The target was a Nitrosopumilus output domain-containing protein from an uncultured archaeon, possibly just one domain of it. Its site was a largely helical surface with an adjoining loop, mixing aromatic and charged side chains.

Target sequence: MLPDINKVKKALVSLALEESLLEIGGSKLLHDVFRILYEKFQSYLPDCYDHPEYLRGVFSELDSGTADVFLESINEKLEEFAYQKPIGEFLLKISKIKCKVI

The starting binder, an antibody Fv: VH: QVQLPESGPRLVKPSETLSLTCSVSGESITAENTSWTWIRQHPGKGLEWIGNIPNIENTKYSPSLKTRLTISIDTSKNQFYLRLNSATAADTAVYYCARNKGSSSSSSGESRLNAVWGQGTTVTVSS VL: DIVMTQSPLSLPVTPGEPASISCRSSQSLGLSPYSNFVDWYLQKPGQSPQLLIYLVSRRLSGVPDRFSGSGSGTYFTLKISRVEAEDVGVYYCMQATDYGRTFGQGTKVEIK

Predicted structure:
């Protein structure tokens, strides 16, 4: 049985998202994001790894300052893993998504 | 009003493919912020989630059924499908289709979840 | 797989009295204490299931406020503050993670 390395990367991204939200707005912000993902996409925070477009719904509901801080925090938490191609691609995609939400 | 009648054969022989259709009326199956779901209920037992397609994108399947299971959409017919290969008696159940829809921007910025279920269709897998 | 265990499995009630149903998961798959997602469903006699509460505690539109959900970690509760005759049926909790969704075995609520 091959190890499921994609599950490890998915967990790392999910943890980065979760820790970023808790640091920015505590449990209230985290639960607001859970609600947005569940109501709009029937999906959960780890699903954003395979579906970064779900974060467009999150960014669009946050005020611009909060969304900027969120993106910056995600980049900082995943910086040491960005050399791994799937993580680097994830970071690039969410930056493009955030840039298009005005 | 959205309605989700399920249809398909009521009797399926073991080893054959169980195929069901959910016909969506009252809205487009491509509506934004929706997820289309199959759930089943075994005789004398509880509910089991089969799988879903959030926003008509990548399908999610129950891990225990994944190797036999296909869920698909035909947007031109406004229909949602379940296909379960290699049926066994354990697949005997009432099958429901369901739709969850969120609306985060309709009025006052409130977000609400709306859920609609079909009436269910009984499928028996037997010789 | 996550197993959801409901208690009690049968709950005879007197109208007007409170009722409480618990649901315990075999493990927490969340990466934090806030990532456990539990929904509650009711299947009234002869009807399709209906979602009552999602995300542990959020009621769907149209669900009376006598229904409330709470919990965290591995333990979750649905409470009915004053049971009415229309509340009879089988209640199911469901956990949802990116690994899948699992229903509890059901709690049959009936008027005694």
């Amino acid at each position: 049985m091959l190890p499921d390395i994609n599950k490890v990367k998915k967990a790392l991204v999910s943890l980065a998202l979760e820790e970023s939200l808790l640091e920015i707005g505590g449990s209230k912000l985290l639960h607001d994001v859970f609600r947005i993902l569940y109501e709009k996409f029937q999906s959960y925070l780890p699903d954003c790894y395979d579906h970064p477009e779900y974060l467009r719904g999150v960014f669009s509901e946050l005020d611009s300052g909060t969304a900027d801080v969120f993106l910056e925090s995600i980049n900082e938490k995943l910086e040491e893993f960005a050399y791994q191609k799937p993580i680097g691609e994830f970071l690039l995609k969410i930056s493009k998504i955030k840039c298009k939400v005005i | 009003q959205v309605q989700l009648p399920e249809s398909g054969p009521r009797l399926v022989k073991p080893s054959e493919t169980l195929s069901l259709t959910c016909s969506v009326s009252g809205e487009s199956i491509t509506a934004e912020n929706t997820s289309w779901t199959w759930i089943r209920q075994h005789p004398g037992k509880g509910l089991e989630w089969i799988g879903n397609i959030p926003n008509i994108e990548n399908t999610k399947y129950s891990p225990s059924l994944k190797t036999r299971l296909t869920i698909s959409i035909d947007t031109s017919k406004n229909q949602f499908y379940l296909r379960l290969n290699s049926a066994t008696a354990a697949d005997t159940a009432v099958y429901y289709c369901a739709r969850n829809k969120g609306s985060s921007s309709s009025s006052s910025g409130e977000s609400r979840l709306n859920a609609v279920w079909g009436q269910g269709t009984t499928v028996t897998v037997s010789s | 797989d996550i197993v959801m265990t409901q208690s009690p499995l049968s709950l005879p009630v007197t109208p007007g009295e409170p009722a409480s149903i618990s649901c315990r998961s075999s493990q927490s798959l969340g990466l934090s204490p806030y990532s456990n997602f539990v929904d509650w469903y009711l299947q009234k006699p002869g009807q399709s299931p209906q979602l009552l509460i999602y995300l542990v505690s959020r009621r769907l539109s149209g669900v009376p406020d006598r229904f409330s959900g709470s919990g965290s970690g591995t333990y979750f509760t649905l409470k009915i503050s004053r049971v009415e005759a229309e509340d009879v049926g089988v209640y199911y909790c469901m956990q949802a993670t990116d690994y899948g969704r699992t229903f509890g075995q059901g709690t049959k609520v009936e008027i005694k």

Residues are numbered sequentially along each chain, and binder residues are marked heavy or light. All structures and mutation effects were computed, not measured. Each candidate was built on the reference, the best design so far.

## Candidate 1: heavy 58 and light 55

Relative to the reference, heavy N to M at position 58 with light L to D at position 55 greatly weakened the predicted association. Heavy N58 had only grazed target H51, while light L55, in CDR-L2, had rested against target F34 and Y38. No reliable pose emerged. A charge beside those rings may have been costly, though the mutations were not separated.

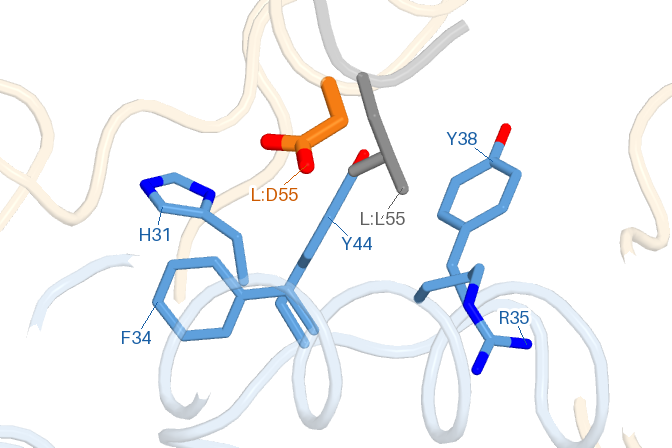
Light L to D at position 55 near target F34 and Y38, with the old side chain gray, the new one orange and the target's residues blue. Dashes in these pictures mark polar contacts in a single prediction; the discussion ignores those that don't recur across predictions.

## Candidate 2: heavy 100 and light 35

Heavy N to R at position 100 with light S to Y at position 35 gave weaker computed binding. Heavy N100, in CDR-H3, had hydrogen-bonded to target Q42, and light S35 had brushed target F34. Both replacements were bulkier, but the pose was too uncertain to reveal the cause.

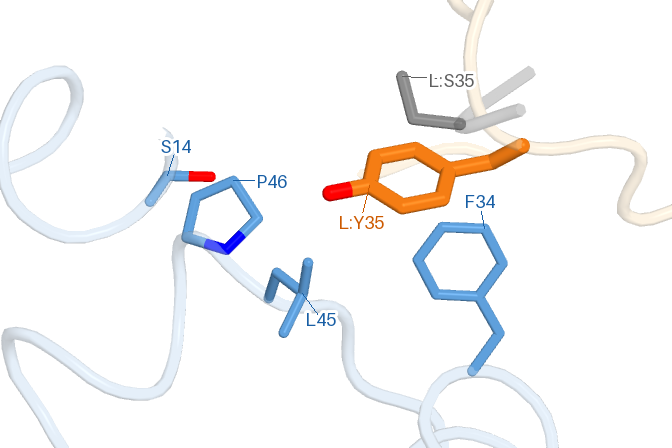
Light S to Y at position 35, with target S14, F34, L45 and P46.

## Candidate 3: light 37 and 101

With light F to L at position 37 and light R to T at position 101, predicted binding got much worse. Light F37 had nestled against target F34 and Y44, whereas light R101 had only skimmed target Q42 and Y44. Losing a ring from that aromatic cluster was a plausible cause, though no dependable pose supported it.

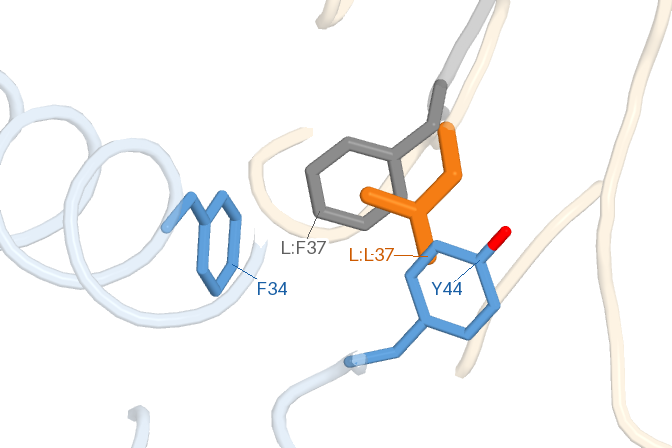
Light F to L at position 37, beside target F34 and Y44.

## Candidate 4: heavy 57 and 111

The binder carrying heavy E to Q at position 57 and heavy S to G at position 111 showed essentially no change in predicted affinity. Glutamine removed a negative charge near target E53, while glycine gave up a hydrogen bond to target R35. The effects may have cancelled, or both been small. The reference stayed.

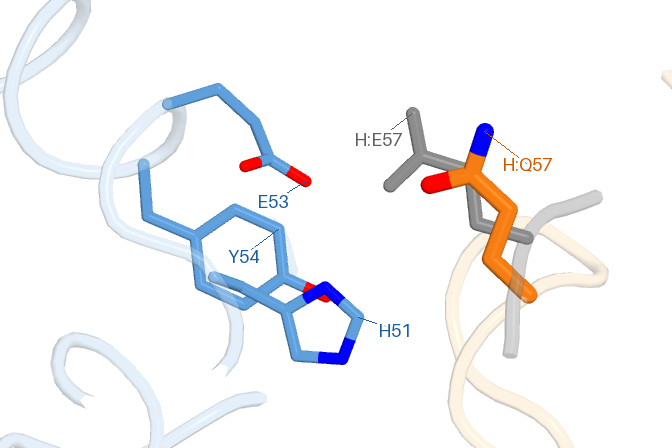
Heavy E to Q at position 57, with target H51, E53 and Y54.

## Candidate 5: light 35 and 98

Light S to M at position 35 with light D to Q at position 98 strengthened the modelled association. Where serine had scarcely reached the target, the flexible methionine in CDR-L1 lay against target S14, L15, E18 and P46. Light Q98 kept its predecessor's contact with target K10 and added a hydrogen bond involving the backbone. These gains apparently outweighed a lost salt bridge between heavy K60 and target D47. This became the reference.

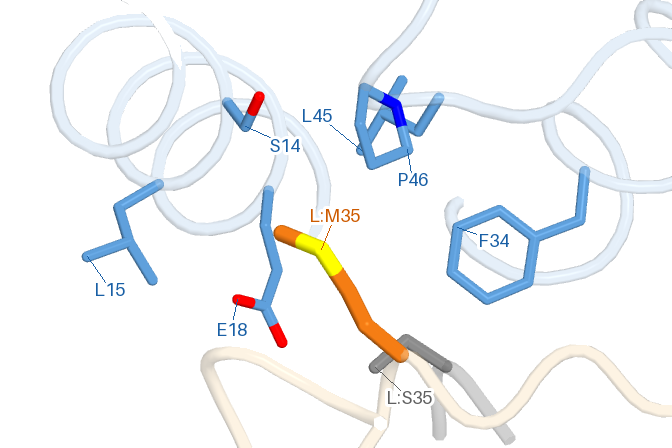
Light S to M at position 35, among target S14, L15, E18 and P46.

## Candidate 6: light 54 and 55

Computed binding was weaker for light Y to L at position 54 with light L to F at position 55. The framework residue light Y54 had leaned on target Y38 and E39 and hydrogen-bonded to E39. Leucine, shorter and without a hydroxyl, kept only Y38. Light F55 touched the same target rings as before, and light R58 lost contact with target R35. The missing bond offered one likely explanation.

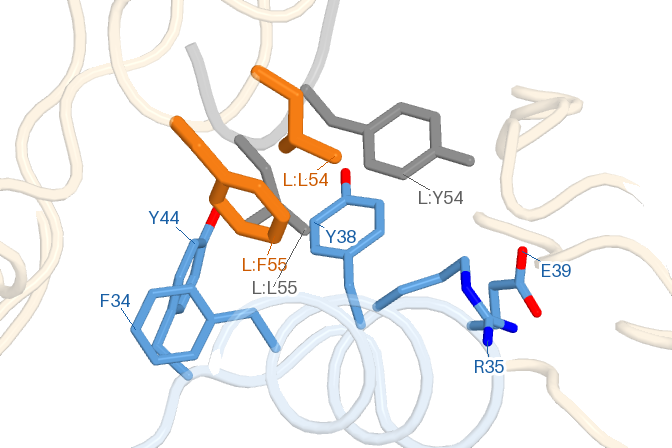
Light Y to L at position 54 and L to F at position 55, with target F34, Y38, E39 and Y44.

## Candidate 7: heavy 100 and light 39

When it came to heavy N to W at position 100 and light D to G at position 39, predicted binding got far worse. Light D39 had hydrogen-bonded to target Y38 and Y44, which glycine has no side chain to do. Tryptophan also replaced the amide that had bonded to target Q42. No trustworthy pose emerged, and either could have been responsible.

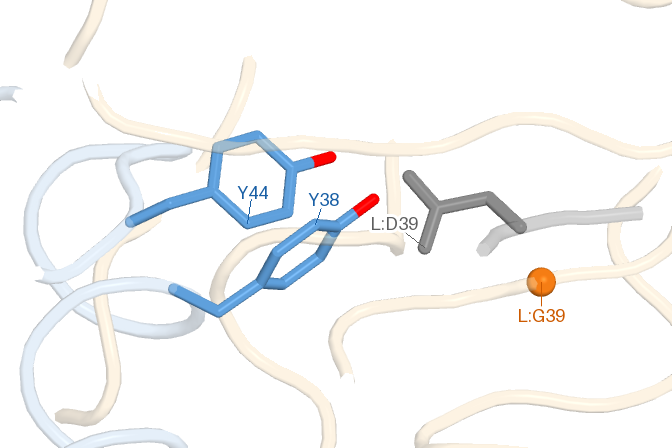
Light D to G at position 39 near target Y38 and Y44, with the variant laid onto the earlier design's pose.

## Candidate 8: heavy 54 and 106

Heavy P to I at position 54 with heavy S to R at position 106 left predicted affinity about the same. Isoleucine kept proline's contact with target F41 but lost target Y54, and arginine only just reached target E61. Elsewhere, heavy S35 gained hydrogen bonds to target Q42, while light D39 lost its bond to target Y44. The trade seemed even, and the reference stayed.

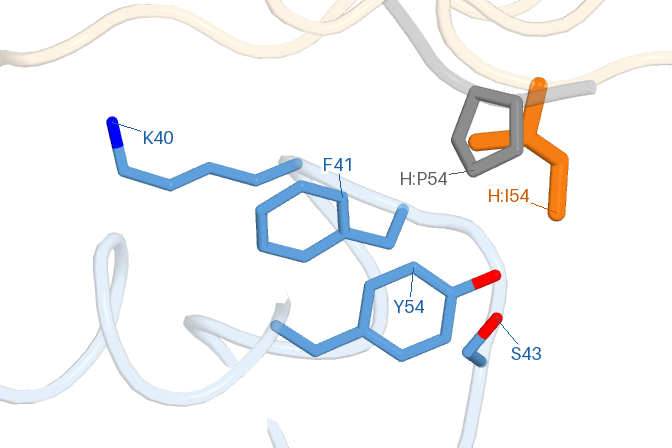
Heavy P to I at position 54, near target F41 and Y54.

## Candidate 9: heavy 35 and light 54

Heavy S to Y at position 35 with light Y to F at position 54 sharply weakened the predicted association. The small heavy S35, in CDR-H1, had sat against target Q42, where a ring might not fit. Phenylalanine lacked the hydroxyl light Y54 could offer target E39. Without a credible pose, both explanations stayed tentative.

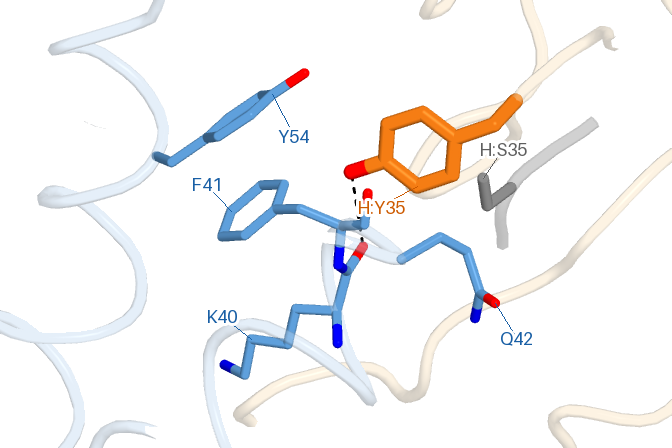
Heavy S to Y at position 35, with target K40, F41 and Q42.

## Candidate 10: light 31 and 54

Light L to I at position 31 with light Y to K at position 54 gave far weaker computed binding. Light L31 had touched target A11 and L15, and isoleucine branches differently. Lysine could in principle pair with target E39, but sacrificed the ring against target Y38. The pose was unreliable, although every candidate replacing light Y54 had now fallen behind.

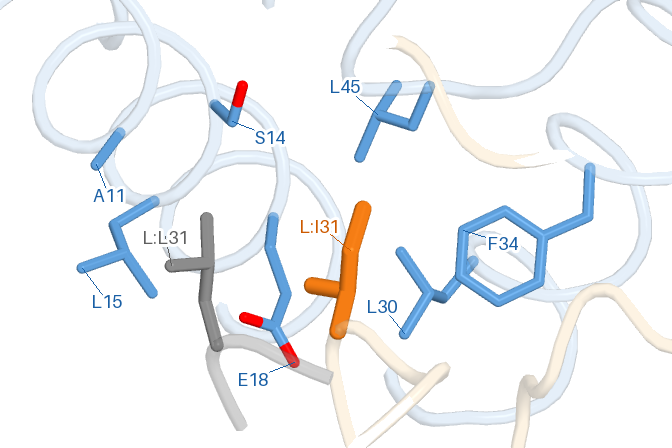
Light L to I at position 31 near target A11 and L15, with the variant laid onto the earlier design's pose.

## Candidate 11: heavy 58 and 103

With heavy N to D at position 58 and heavy S to H at position 103, predicted binding got worse. In this reference, heavy N58 in CDR-H2 had hydrogen-bonded to target E53 and Y54. Aspartate lost those bonds and touched target H51 instead, perhaps because it lacked the amide donor and was repelled by E53. Heavy H103, like the serine, hardly met target E39.

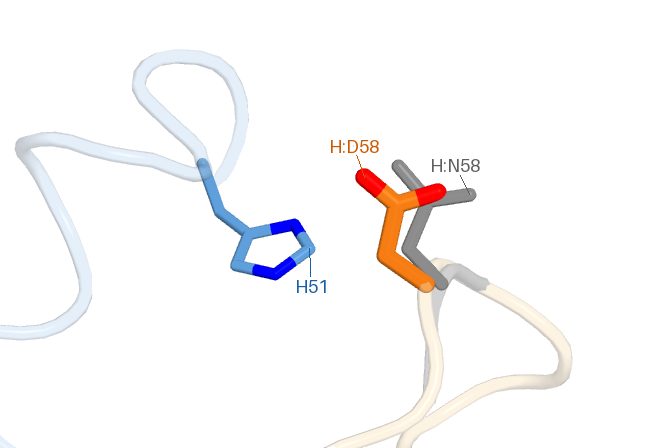
Heavy N to D at position 58 beside target H51, with the old binder laid onto the new pose.

## Candidate 12: heavy 56 and light 56

The binder carrying heavy I to N at position 56 and light V to N at position 56 showed a gain in predicted affinity. Neither position held a steady target contact before or after, so direct contacts did not explain it. The pose shifted: heavy N33, N55 and N58 met target K40, F41 and H51 respectively, while light L31 and S32 left target A11, L15 and E18. This became the reference.

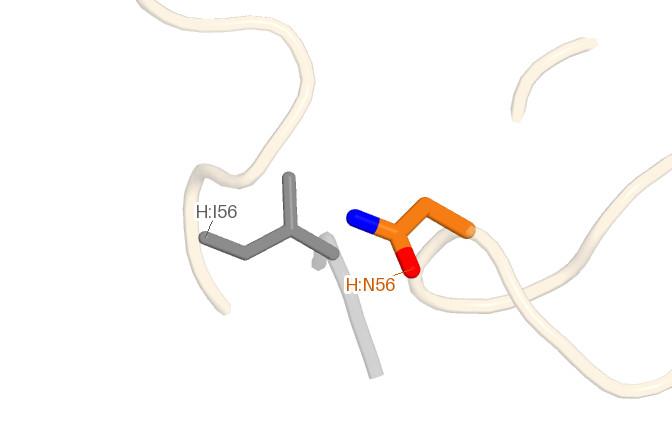
Heavy I to N at position 56, with no target residue close enough to draw.

## Candidate 13: light 32 and 33

Light S to G at position 32 with light P to R at position 33 greatly weakened the modelled association. Glycine lost serine's hydrogen bond to target H31. Arginine gained a backbone-mediated bond to target E18, but the pose moved and light L31 lost target L30 and H31. Adding glycine while removing proline may have loosened CDR-L1.

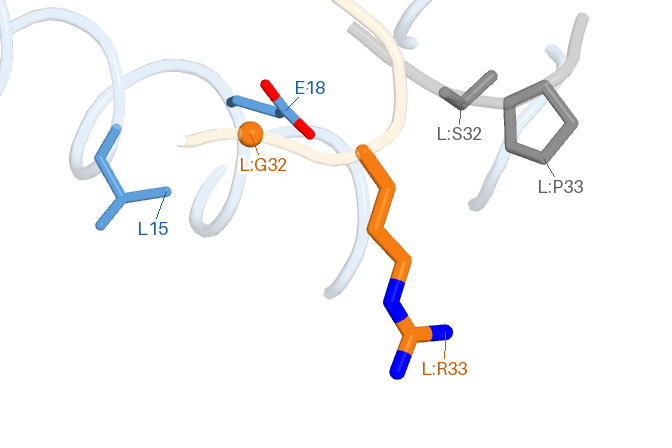
Light S to G at position 32 and P to R at position 33 near target L15 and E18, with the old binder laid onto the new pose.

## Candidate 14: heavy 35 and 104

Computed binding was much weaker for heavy S to I at position 35 with heavy S to D at position 104. Isoleucine still touched target Q42, while aspartate lost serine's faint contact with the acidic target E61. The binder shifted, and CDR-H2 lost contacts with target F41 and H51. As with tyrosine earlier, bulk at heavy 35 was a suspect, though charge repulsion could have contributed.

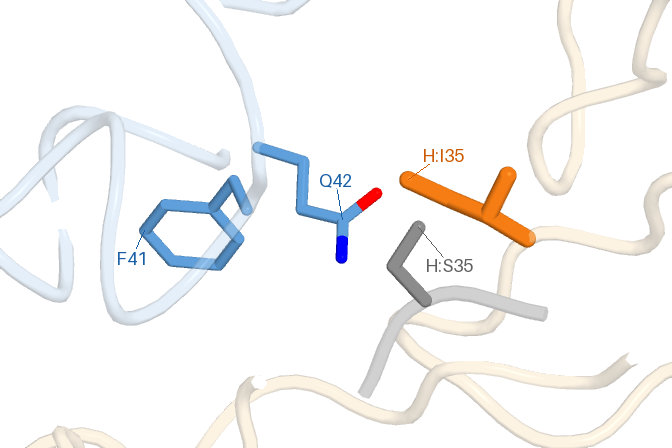
Heavy S to I at position 35, beside target F41 and Q42.

## Candidate 15: heavy 57 and 100

With heavy E to D at position 57 and heavy N to Y at position 100, predicted binding got better. The shorter aspartate no longer sat close to target E53 and merely brushed target H51. Tyrosine lost the hydrogen bond to target Q42 but still lay against it, and heavy P54 and N55 let go of target F41. Eased repulsion may have helped, although the earlier candidate with glutamine at 57 had brought no gain. Neither mutation could be credited alone, and both were kept.

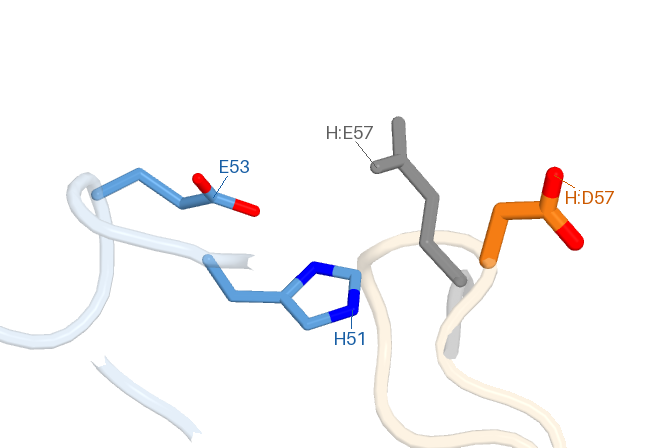
Heavy E to D at position 57, with target H51 and E53.

## What the predictions favored

Candidate 15 was the best overall, with a confidently modelled interface and far better predicted binding than the start. It carried the mutations from candidates 5, 12 and 15.

Final sequence: VH: QVQLPESGPRLVKPSETLSLTCSVSGESITAENTSWTWIRQHPGKGLEWIGNIPNNDNTKYSPSLKTRLTISIDTSKNQFYLRLNSATAADTAVYYCARYKGSSSSSSGESRLNAVWGQGTTVTVSS VL: DIVMTQSPLSLPVTPGEPASISCRSSQSLGLSPYMNFVDWYLQKPGQSPQLLIYLNSRRLSGVPDRFSGSGSGTYFTLKISRVEAEDVGVYYCMQATQYGRTFGQGTKVEIK

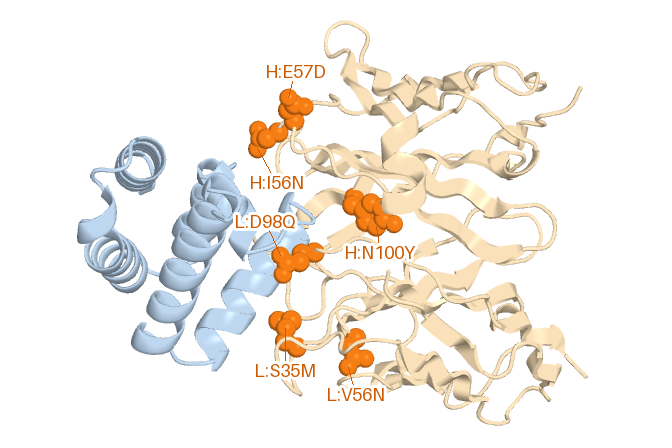
The final complex, with the target pale blue, the binder pale orange and side chains that differ from the start as orange spheres.

Mutations always came in pairs, so preferences at single positions remained inferences. The predictions favored covering target F34, Y38 and Y44 with aromatic and hydrophobic side chains at light F37, Y54 and L55. Polar groups completed that patch, with light D39 bonding to target Y38 and light Y54 to target E39. Nearby, light L31, S32 and M35 supplied nonpolar contact and a hydrogen bond around target H31.

On the heavy chain, the favored arrangement put a small S35 and an aromatic Y100 against target Q42, an amide at N58 by target H51 and Y54, and a hydrophobic L113 on target Y38 and E39. Positive charges met the acids: heavy K60 with target D47, and heavy R112 with target E39 and E61.

The predictions argued against replacing light Y54, stripping light F37 or D39 of their ring or carboxylate, loosening CDR-L1, enlarging heavy S35, or adding acids at light 55, heavy 58 or heavy 104.